The target was a TlpA family protein disulfide reductase from Verrucomicrobiota, or possibly one domain of it. Its binding site centered on the cysteine-bearing motif typical of thioredoxin-like proteins and took in neighboring loops and helices.

Target sequence: MKTIRFLVPLLLLSPLGADDFDAFREGSAEQRGRLARIEGKAAPDFKIADWIGSEPKTLADLKGKIVVLDFWATWCGPCIASIPKNNELAAKYAEEVVFIGVCHPRGAEKMEATVKNKGIKYPVAIDSAGKAGDAYKVNGYPDYYIIDRDGKLVVADCANSKVGDVLKALVGKQ

Starting design, an 80-residue minibinder: QDDLAIFFEAIDFAYAKFLEFAKKRGLTEKEFYQLYHKQMEKFFDELDEKEEKEKKYEYSDEEYKSFLEDFVERFLKSKQ

Backbone model:
């Protein structure tokens, strides 16, 4: 009896997923272990530059909005292929959600031309020193990170196909 | 704008080749994204080394396309 009490409370605390988004997260067990250190906490700051499509925004500026960080690069074919879906979601949830494309510094000299050529309709900015990618532990592109209205990172490395499902759930909550 | 067309031709080539490789190997979508990212970082590392060695820091989009196509072909050959 005593051994069960010691184990049960600890195990129950670990899987509390306040948002039930576990099925929408991606990554190896090792990567999920690294992401667990930042997930469910205040989102890491990002210092990104050369904004297109918006004035510069900080996390403090974005309080009250759901934020989707899309880590992308101009040379990332899969990222480019995702732009139409990102545009659709950004438009659908424009009242509640802010998309920000966080562009990899390598190839970023083509960012403005890519926005025009590929029709990106949400703000993008350059991660000039790669510090945002490092803080969010980005290990592949595209990577999606979802921040709630209180600035909490609720889904780190959201499955690309599941971003819409997470947004629907968050927008339906008050 | 014309230079951007050549750039995306190169990107489309690399994307198609890595995707074909990934499908033949039964990679998941996430494994493919990680493979693609890793290989493109290696390509840029090679390019950075080339730029430093040659002291040339501007390549045309045609040159980038040629370098990227060669890199992709070398990767695929190494996996036969």
């Amino acid at each position: 009896m005593k051994t069960i009490r010691f184990l049960v409370p600890l195990l129950l605390l670990s899987p509390l997923g306040a948002d039930d988004f576990d099925a929408f997260r991606e990554g190896s067990a090792e990567q999920r272990g690294r992401l667990a250190r930042i997930e469910g906490k205040a989102a890491p700051d990002f210092k990104i530059a050369d904004w297109i499509g918006s004035e510069p925004k900080t996390l403090a500026d974005l309080k009250g909005k759901i934020v989707v960080l899309d880590f992308w690069a101009t040379w990332c074919g899969p990222c480019i292929a995702s732009i139409p879906k990102n545009n659709e979601l950004a438009a659908k949830y424009a009242e509640e959600v802010v998309f920000i494309g966080v562009c990899h510094p390598r190839g970023a000299e083509k960012m403005e031309a890519t926005v025009k050529n590929k029709g990106i309709k949400y703000p993008v900015a350059i991660d000039s020193a790669g510090k945002a990618g490092d803080a969010y532990k980005v290990n592949g592109y595209p990577d999606y990170y979802i921040i709630d209205r209180d600035g909490k990172l609720v889904v780190a490395d959201c499955a690309n196909s599941k971003v819409g499902d997470v947004l629907k759930a968050l927008v339906g909550k008050q | 704008q014309d230079d951007l067309a050549i750039f995306f031709e190169a990107i489309d080539f690399a994307y198609a080749k890595f995707l074909e490789f990934a499908k033949k190997r039964g990679l998941t979508e996430k494994e493919f994204y990680q493979l693609y990212h890793k290989q493109m970082e290696k390509f840029f590392d090679e390019l950075d080394e080339k730029e430093e060695k040659e002291k040339k820091y501007e390549y045309s989009d045609e040159e980038y396309k040629s370098f990227l196509e060669d890199f992709v072909e070398r990767f695929l050959k190494s996996k036969q």

All structures and effects on binding described here came from computational prediction, not from laboratory measurement. Binder helix 1 lay across target W75 and the helix carrying target K110 to K118, while binder helix 2 ran past target P78, Y141 and R106. Each trial introduced mutations into the best binder so far, called the template, and was judged against it.

Trial 1 combined L4I and H37N. In helix 1, L4 rested on target A113 and N117; in helix 2, H37 lay against target G140 and Y141. With both mutations, predicted recognition of the target improved greatly, and this variant became the template. I4 additionally reached target K110, while N37 added a hydrogen bond to the backbone of target Y141. Binder E41 and D45 lost polar links to target H104 and R106. Closer packing or the new backbone bond may have outweighed those losses, but neither mutation was tested alone.

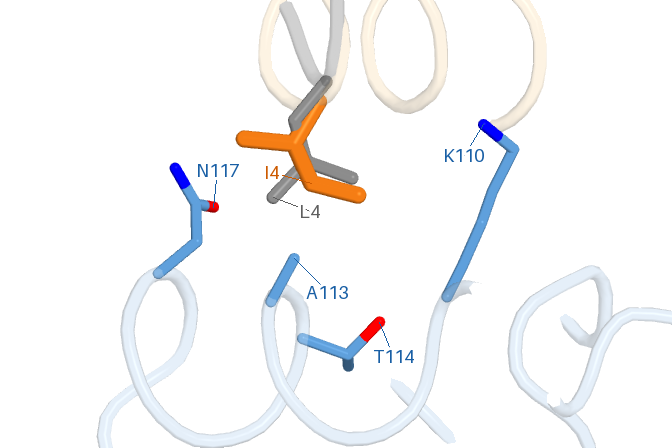
L4I beside target K110, A113, T114 and N117, with the old side chain gray, the new one orange and target residues blue. Throughout, dashed lines are the polar contacts of just the one model drawn; the text follows the consensus of the predictions, so the two can differ.

Trial 2 paired F7L with F44Y. F7, in helix 1, touched target T74, W75 and K110, and F44, in helix 2, touched target W75 and R106. In simulations, the variant was predicted to bind far less favorably than the template. L7 retained only target K110, whereas Y44 kept the same partners. The smaller leucine may have left a gap, or the added hydroxyl may have fitted poorly.

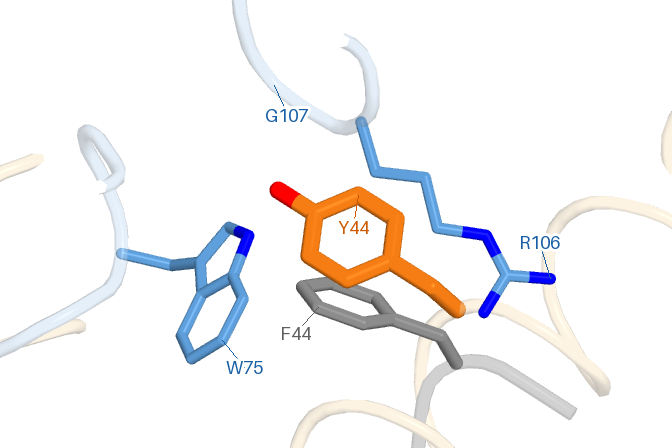
F44Y with target W75, R106 and G107.

Trial 3 made N37D, at the asparagine that met target G140 and Y141 and bonded to the latter's backbone. The binder was predicted to engage the target about as readily as before, and the template was unchanged. D37 preserved the backbone bond, although it no longer packed against target Y141. A short hydrogen-bond acceptor apparently sufficed, charged or not.

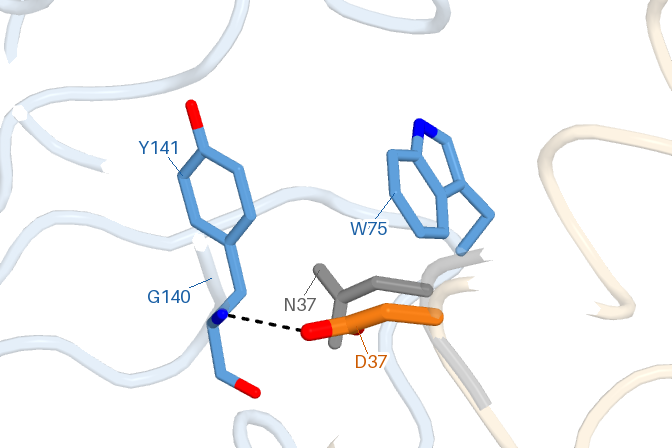
N37D with target W75, G140 and Y141.

Trial 4 introduced D48P in helix 2, where D48 formed a salt bridge with target R106. The expected effect on affinity was severely detrimental. P48 made no stable contact, and binder F7, F8 and Y15 lost their respective contacts with target W75, I80 and G77, despite some gains along helix 2. Proline lacks a backbone amide hydrogen, so it probably distorted the helix as well as removing the charge pair.

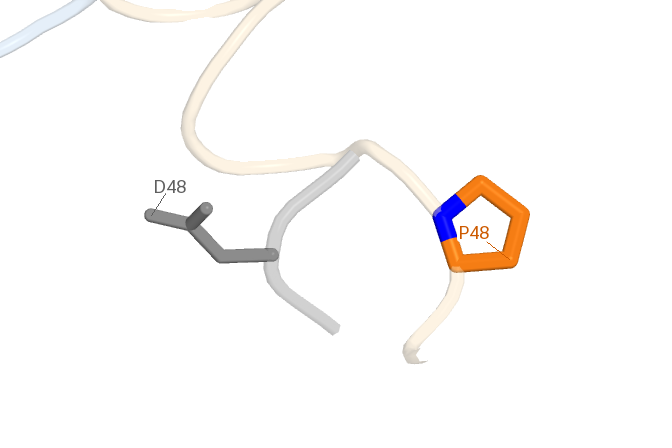
D48P, with the old binder superimposed on the new pose and no target residue close enough to be drawn.

Trial 5 tested E29L. Near the start of helix 2, E29 sat close to the like-charged target E26. Predicted recognition deteriorated. L29 found no lasting partner, and the contacts did not explain why removing an apparent repulsion was unfavorable. Glutamate may have served the binder's own helix better than an exposed leucine.

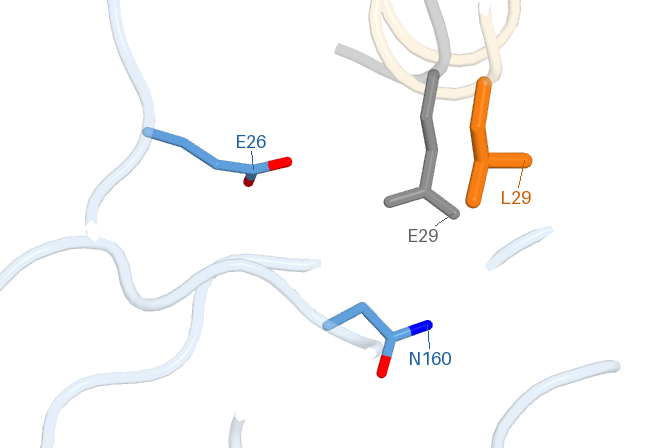
E29L with target E26 and N160.

Trial 6 joined Y36V and N37I in helix 2. Y36 lay against target W75, C76 and P78 and hydrogen-bonded to the backbone of target W75 and G77; N37 bonded to the backbone of target Y141. The modelled variant bound far less favorably. V36 only grazed target W75, and I37 touched target W75, G140 and Y141 without a hydrogen bond. Nonpolar side chains could not replace these bonds, a likely cause, though each mutation's share was unknown.

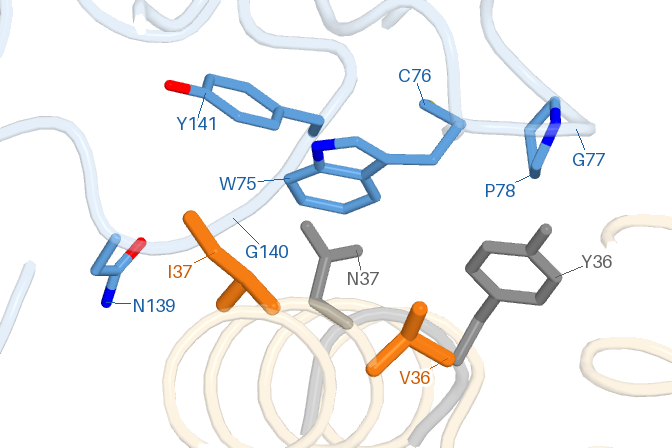
N37I and Y36V with target W75, C76, G77, P78, N139, G140 and Y141.

Trial 7 combined I11V and E29W. In helix 1, I11 leaned on target W75, while E29 lay near target E26. The binder was predicted to engage the target much less readily. V11 still touched target W75, and W29 had no stable partner. The result resembled that of E29L, suggesting that hydrophobic residues suited position 29 poorly, but this pair alone could not clear valine.

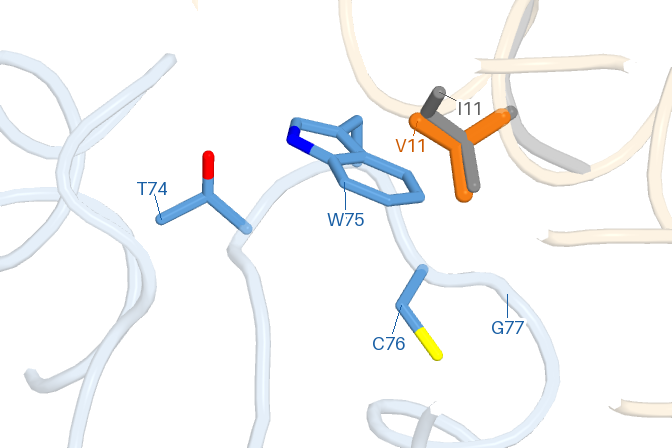
I11V with target T74, W75, C76 and G77.

Trial 8 made F8Y and D48W. F8, in helix 1, contacted target I80, T114, N117 and K118, and D48 paired with target R106. The computed effect on affinity was strongly unfavorable. Y8 hydrogen-bonded to target T114 and the backbone of target T74, while W48 lay against target R106 with no salt bridge. Binder F7, Y33 and Y36 each lost some packing. Added bulk or the missing charge pair may have outweighed the new bonds.

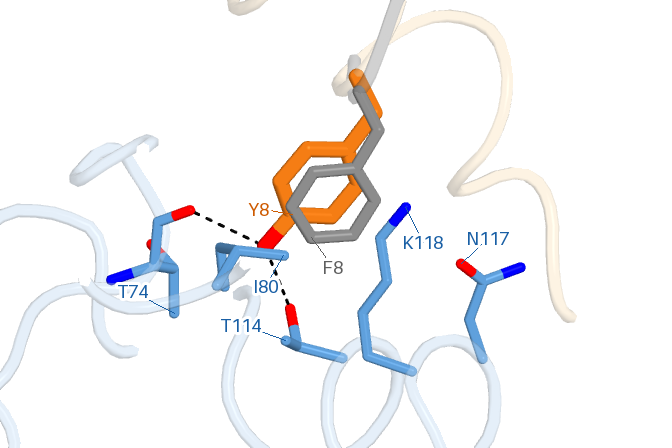
F8Y with target T74, I80, T114, N117 and K118.

Trial 9 paired I11V with K50Y. I11 touched target W75, whereas K50, in helix 2, had no regular target contact. Predicted recognition continued essentially unaltered, and the template was retained. V11 kept its contact and Y50 made none. Valine therefore seemed tolerable, which pointed to E29W as the likelier problem in trial 7.

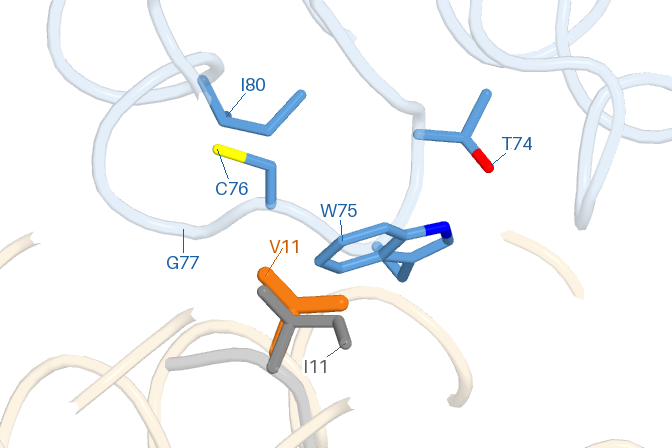
I11V with target T74, W75, C76, G77 and I80.

Trial 10 combined Y15Q and Y33F. In helix 1, Y15 covered target G77 and P78; in helix 2, Y33 met target P78 and P142 and hydrogen-bonded to target N160. In simulations, the variant was predicted to bind less favorably. Q15 lost target P78, and F33 kept its packing but not its hydrogen bond. Aromatic rings stack well on proline, so either loss was a plausible cause. New salt bridges from binder E41 and D45 to target R106 did not compensate.

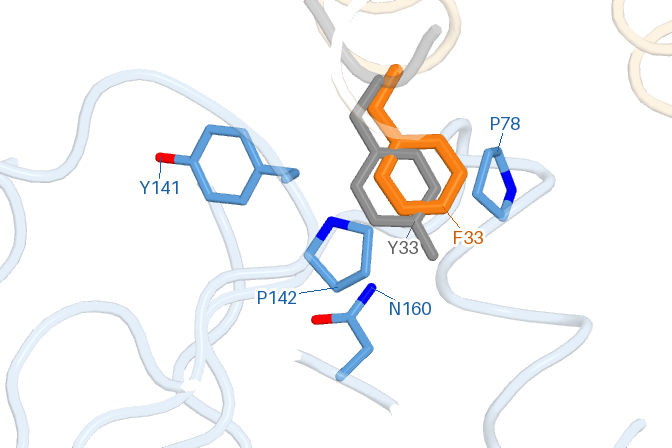
Y33F with target P78, Y141, P142 and N160.

Trial 11 coupled Y33F with N37F, replacing the residues that bonded to target N160 and the backbone of target Y141, respectively. The binder was expected to engage the target less readily. F37 spread over target W75, N139, G140 and Y141, but both positions lost their hydrogen bonds. Broader packing was apparently no substitute, although the mutations were not separated.

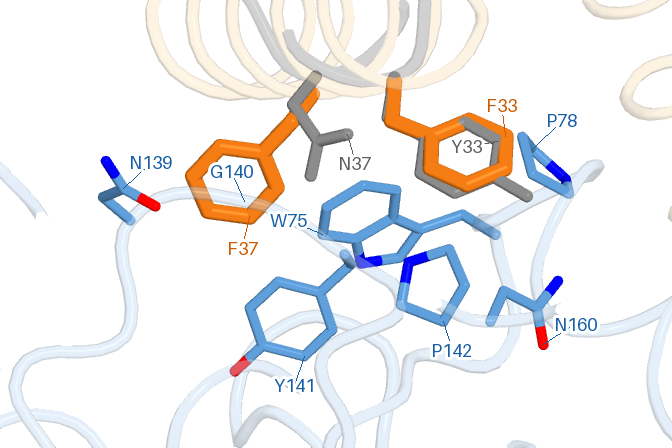
N37F and Y33F with target W75, P78, N139, G140, Y141, P142 and N160.

Trial 12 tested F44W alone, at the ring lying against target W75 and R106. The predicted effect on affinity was highly detrimental. W44 kept both partners and binder D45 gained a salt bridge to target R106, so the contacts offered no explanation. The space may have been too tight for a larger ring, which would also fit the result of the F44Y pair.

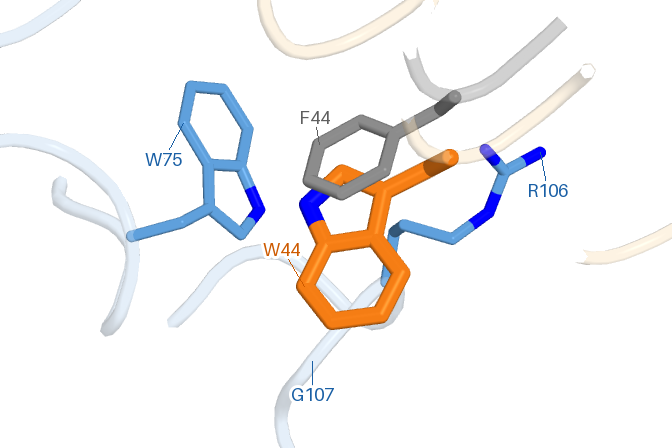
F44W with target W75, R106 and G107.

Trial 13 made Y36T, replacing the tyrosine that lay along target W75 to P78 and bonded to the backbone there. Modelled recognition deteriorated. T36 made no lasting contact, and neighboring N37 lost its bond to target Y141. Threonine offered a hydroxyl but, like valine, was probably too short to reach the motif.

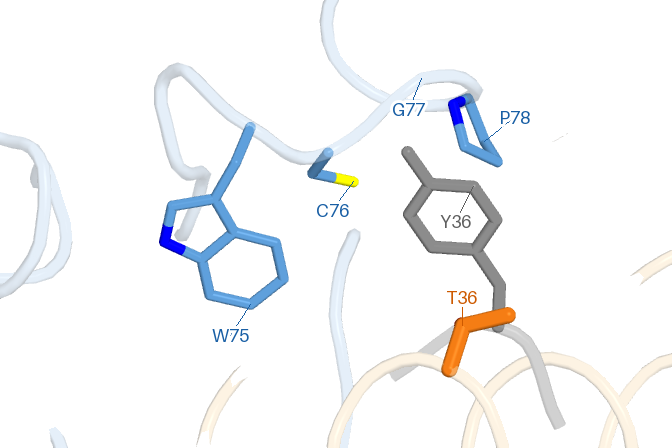
Y36T with target W75, C76, G77 and P78.

Trial 14 introduced F44V, again at the phenylalanine touching target W75 and R106. The variant was predicted to bind less favorably than the template. V44 retained target R106 but lost target W75. With both larger and smaller replacements faring poorly, phenylalanine seemed to match the available space.

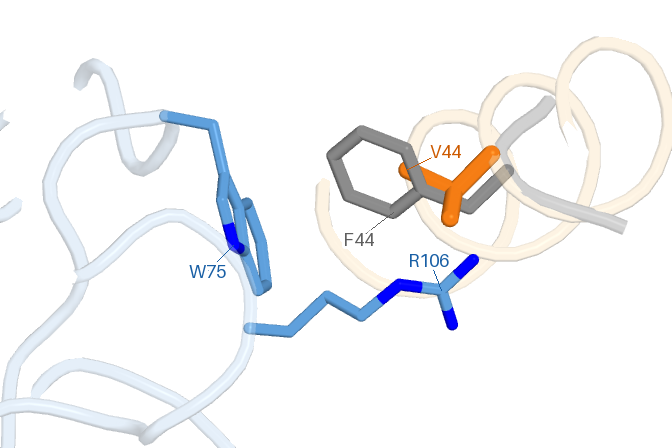
F44V with target W75 and R106.

Trial 15 combined F7Y and I11V. F7 contacted target T74, W75 and K110, and I11 also touched target W75. The binder was predicted to engage the target more readily, and it became the template. Y7 stayed against target T74 and K110 and formed hydrogen bonds to target T74 and the backbone of target W75; V11 kept its contact. Since I11V had appeared neutral in trial 9, the new hydroxyl was the likelier source of the gain, although valine may have made room for it.

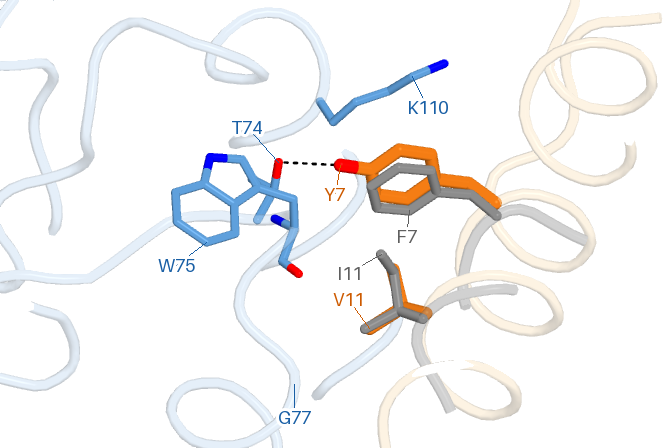
F7Y and I11V with target T74, W75, G77 and K110.

Trial 16 tested F8L, where the ring now rested on target I80, T114 and K118. The expected effect on affinity was beneficial, and the mutation was carried into the template. L8 exchanged target I80 for target N117, and binder D12 gained a salt bridge to target K118. The smaller side chain may have let the helices settle together, consistent with the poor showing of the bulkier F8Y pair.

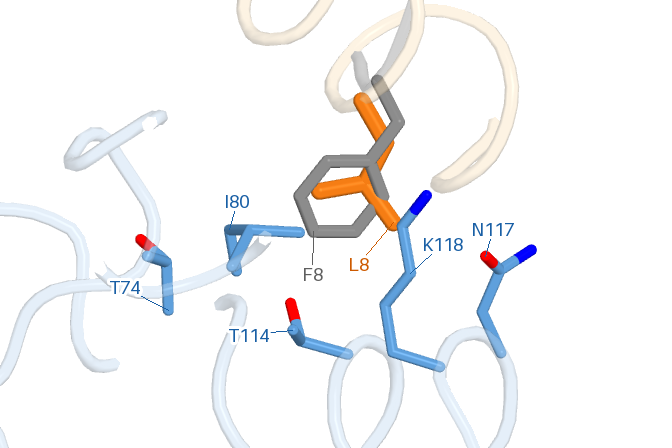
F8L with target T74, I80, T114, N117 and K118.

Trial 17 paired Y33F with Y64F. Y33 touched target P78 and P142 and bonded to target N160, while Y64, in helix 3, only brushed target W75. Predicted recognition remained about the same, and neither mutation was kept. F33 touched all its former partners without a hydrogen bond, F64 made no stable contact, and binder Y7 lost its bond to target W75. The hydroxyl at position 33 thus seemed dispensable here, shifting suspicion in trials 10 and 11 toward Y15Q and N37F.

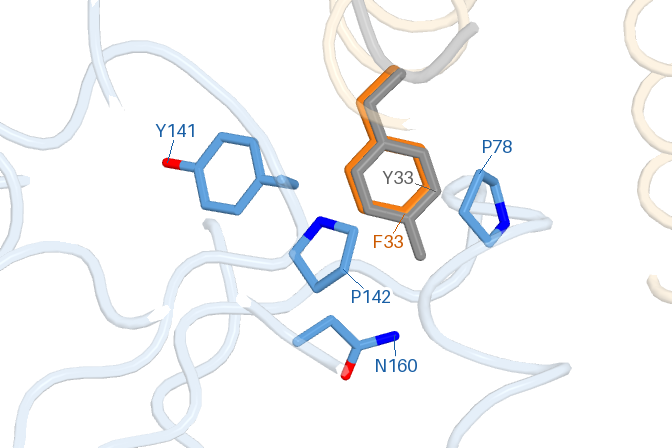
Y33F with target P78, Y141, P142 and N160.

Trial 18 combined D12E and T28N. In helix 1, D12 formed the salt bridge with target K118; T28, in a loop, had no regular partner. In simulations, the variant was predicted to bind about as favorably as the template, which was retained. Neither new residue made a lasting contact. The salt bridge therefore seemed to contribute little, and probably did not explain the gain from F8L.

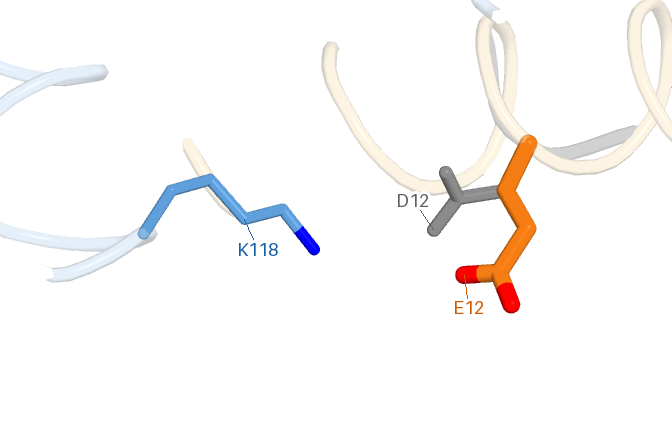
D12E with target K118.

The best design overall came from trial 16 and carried L4I, F7Y, F8L, I11V and H37N. Its interface was modelled with confidence, and its predicted binding was far better than that of the starting design.

Final design: QDDIAIYLEAVDFAYAKFLEFAKKRGLTEKEFYQLYNKQMEKFFDELDEKEEKEKKYEYSDEEYKSFLEDFVERFLKSKQ

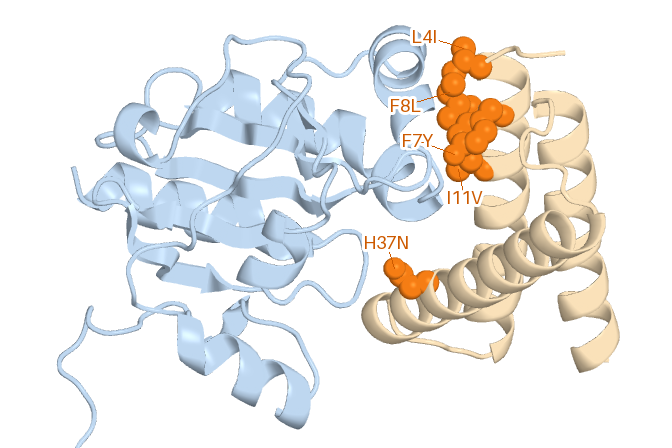
The whole final complex, with the target pale blue, the binder pale orange and side chains differing from the start shown as orange spheres.

The predictions favored a binder that surrounded target W75 to P78 with well-fitted side chains and hydrogen-bonded to the exposed backbone. On binder helix 1, this meant aliphatic residues at positions 4 and 8 against the target helix, tyrosine at 7 to reach target T74 and W75, and valine or isoleucine at 11. Aromatic rings at binder positions 15 and 33 appeared to suit target P78. On helix 2, the models favored tyrosine at 36, a short acceptor such as asparagine or aspartate at 37, phenylalanine at 44, and aspartate at 48 opposite target R106.

The predictions argued against shortening Y36, resizing F44, placing proline within helix 2, or putting hydrophobic residues at position 29. Less directly, they also disfavored nonpolar residues at 37 and extra bulk at 8. Additional salt bridges or broader packing did not rescue variants that disturbed these positions.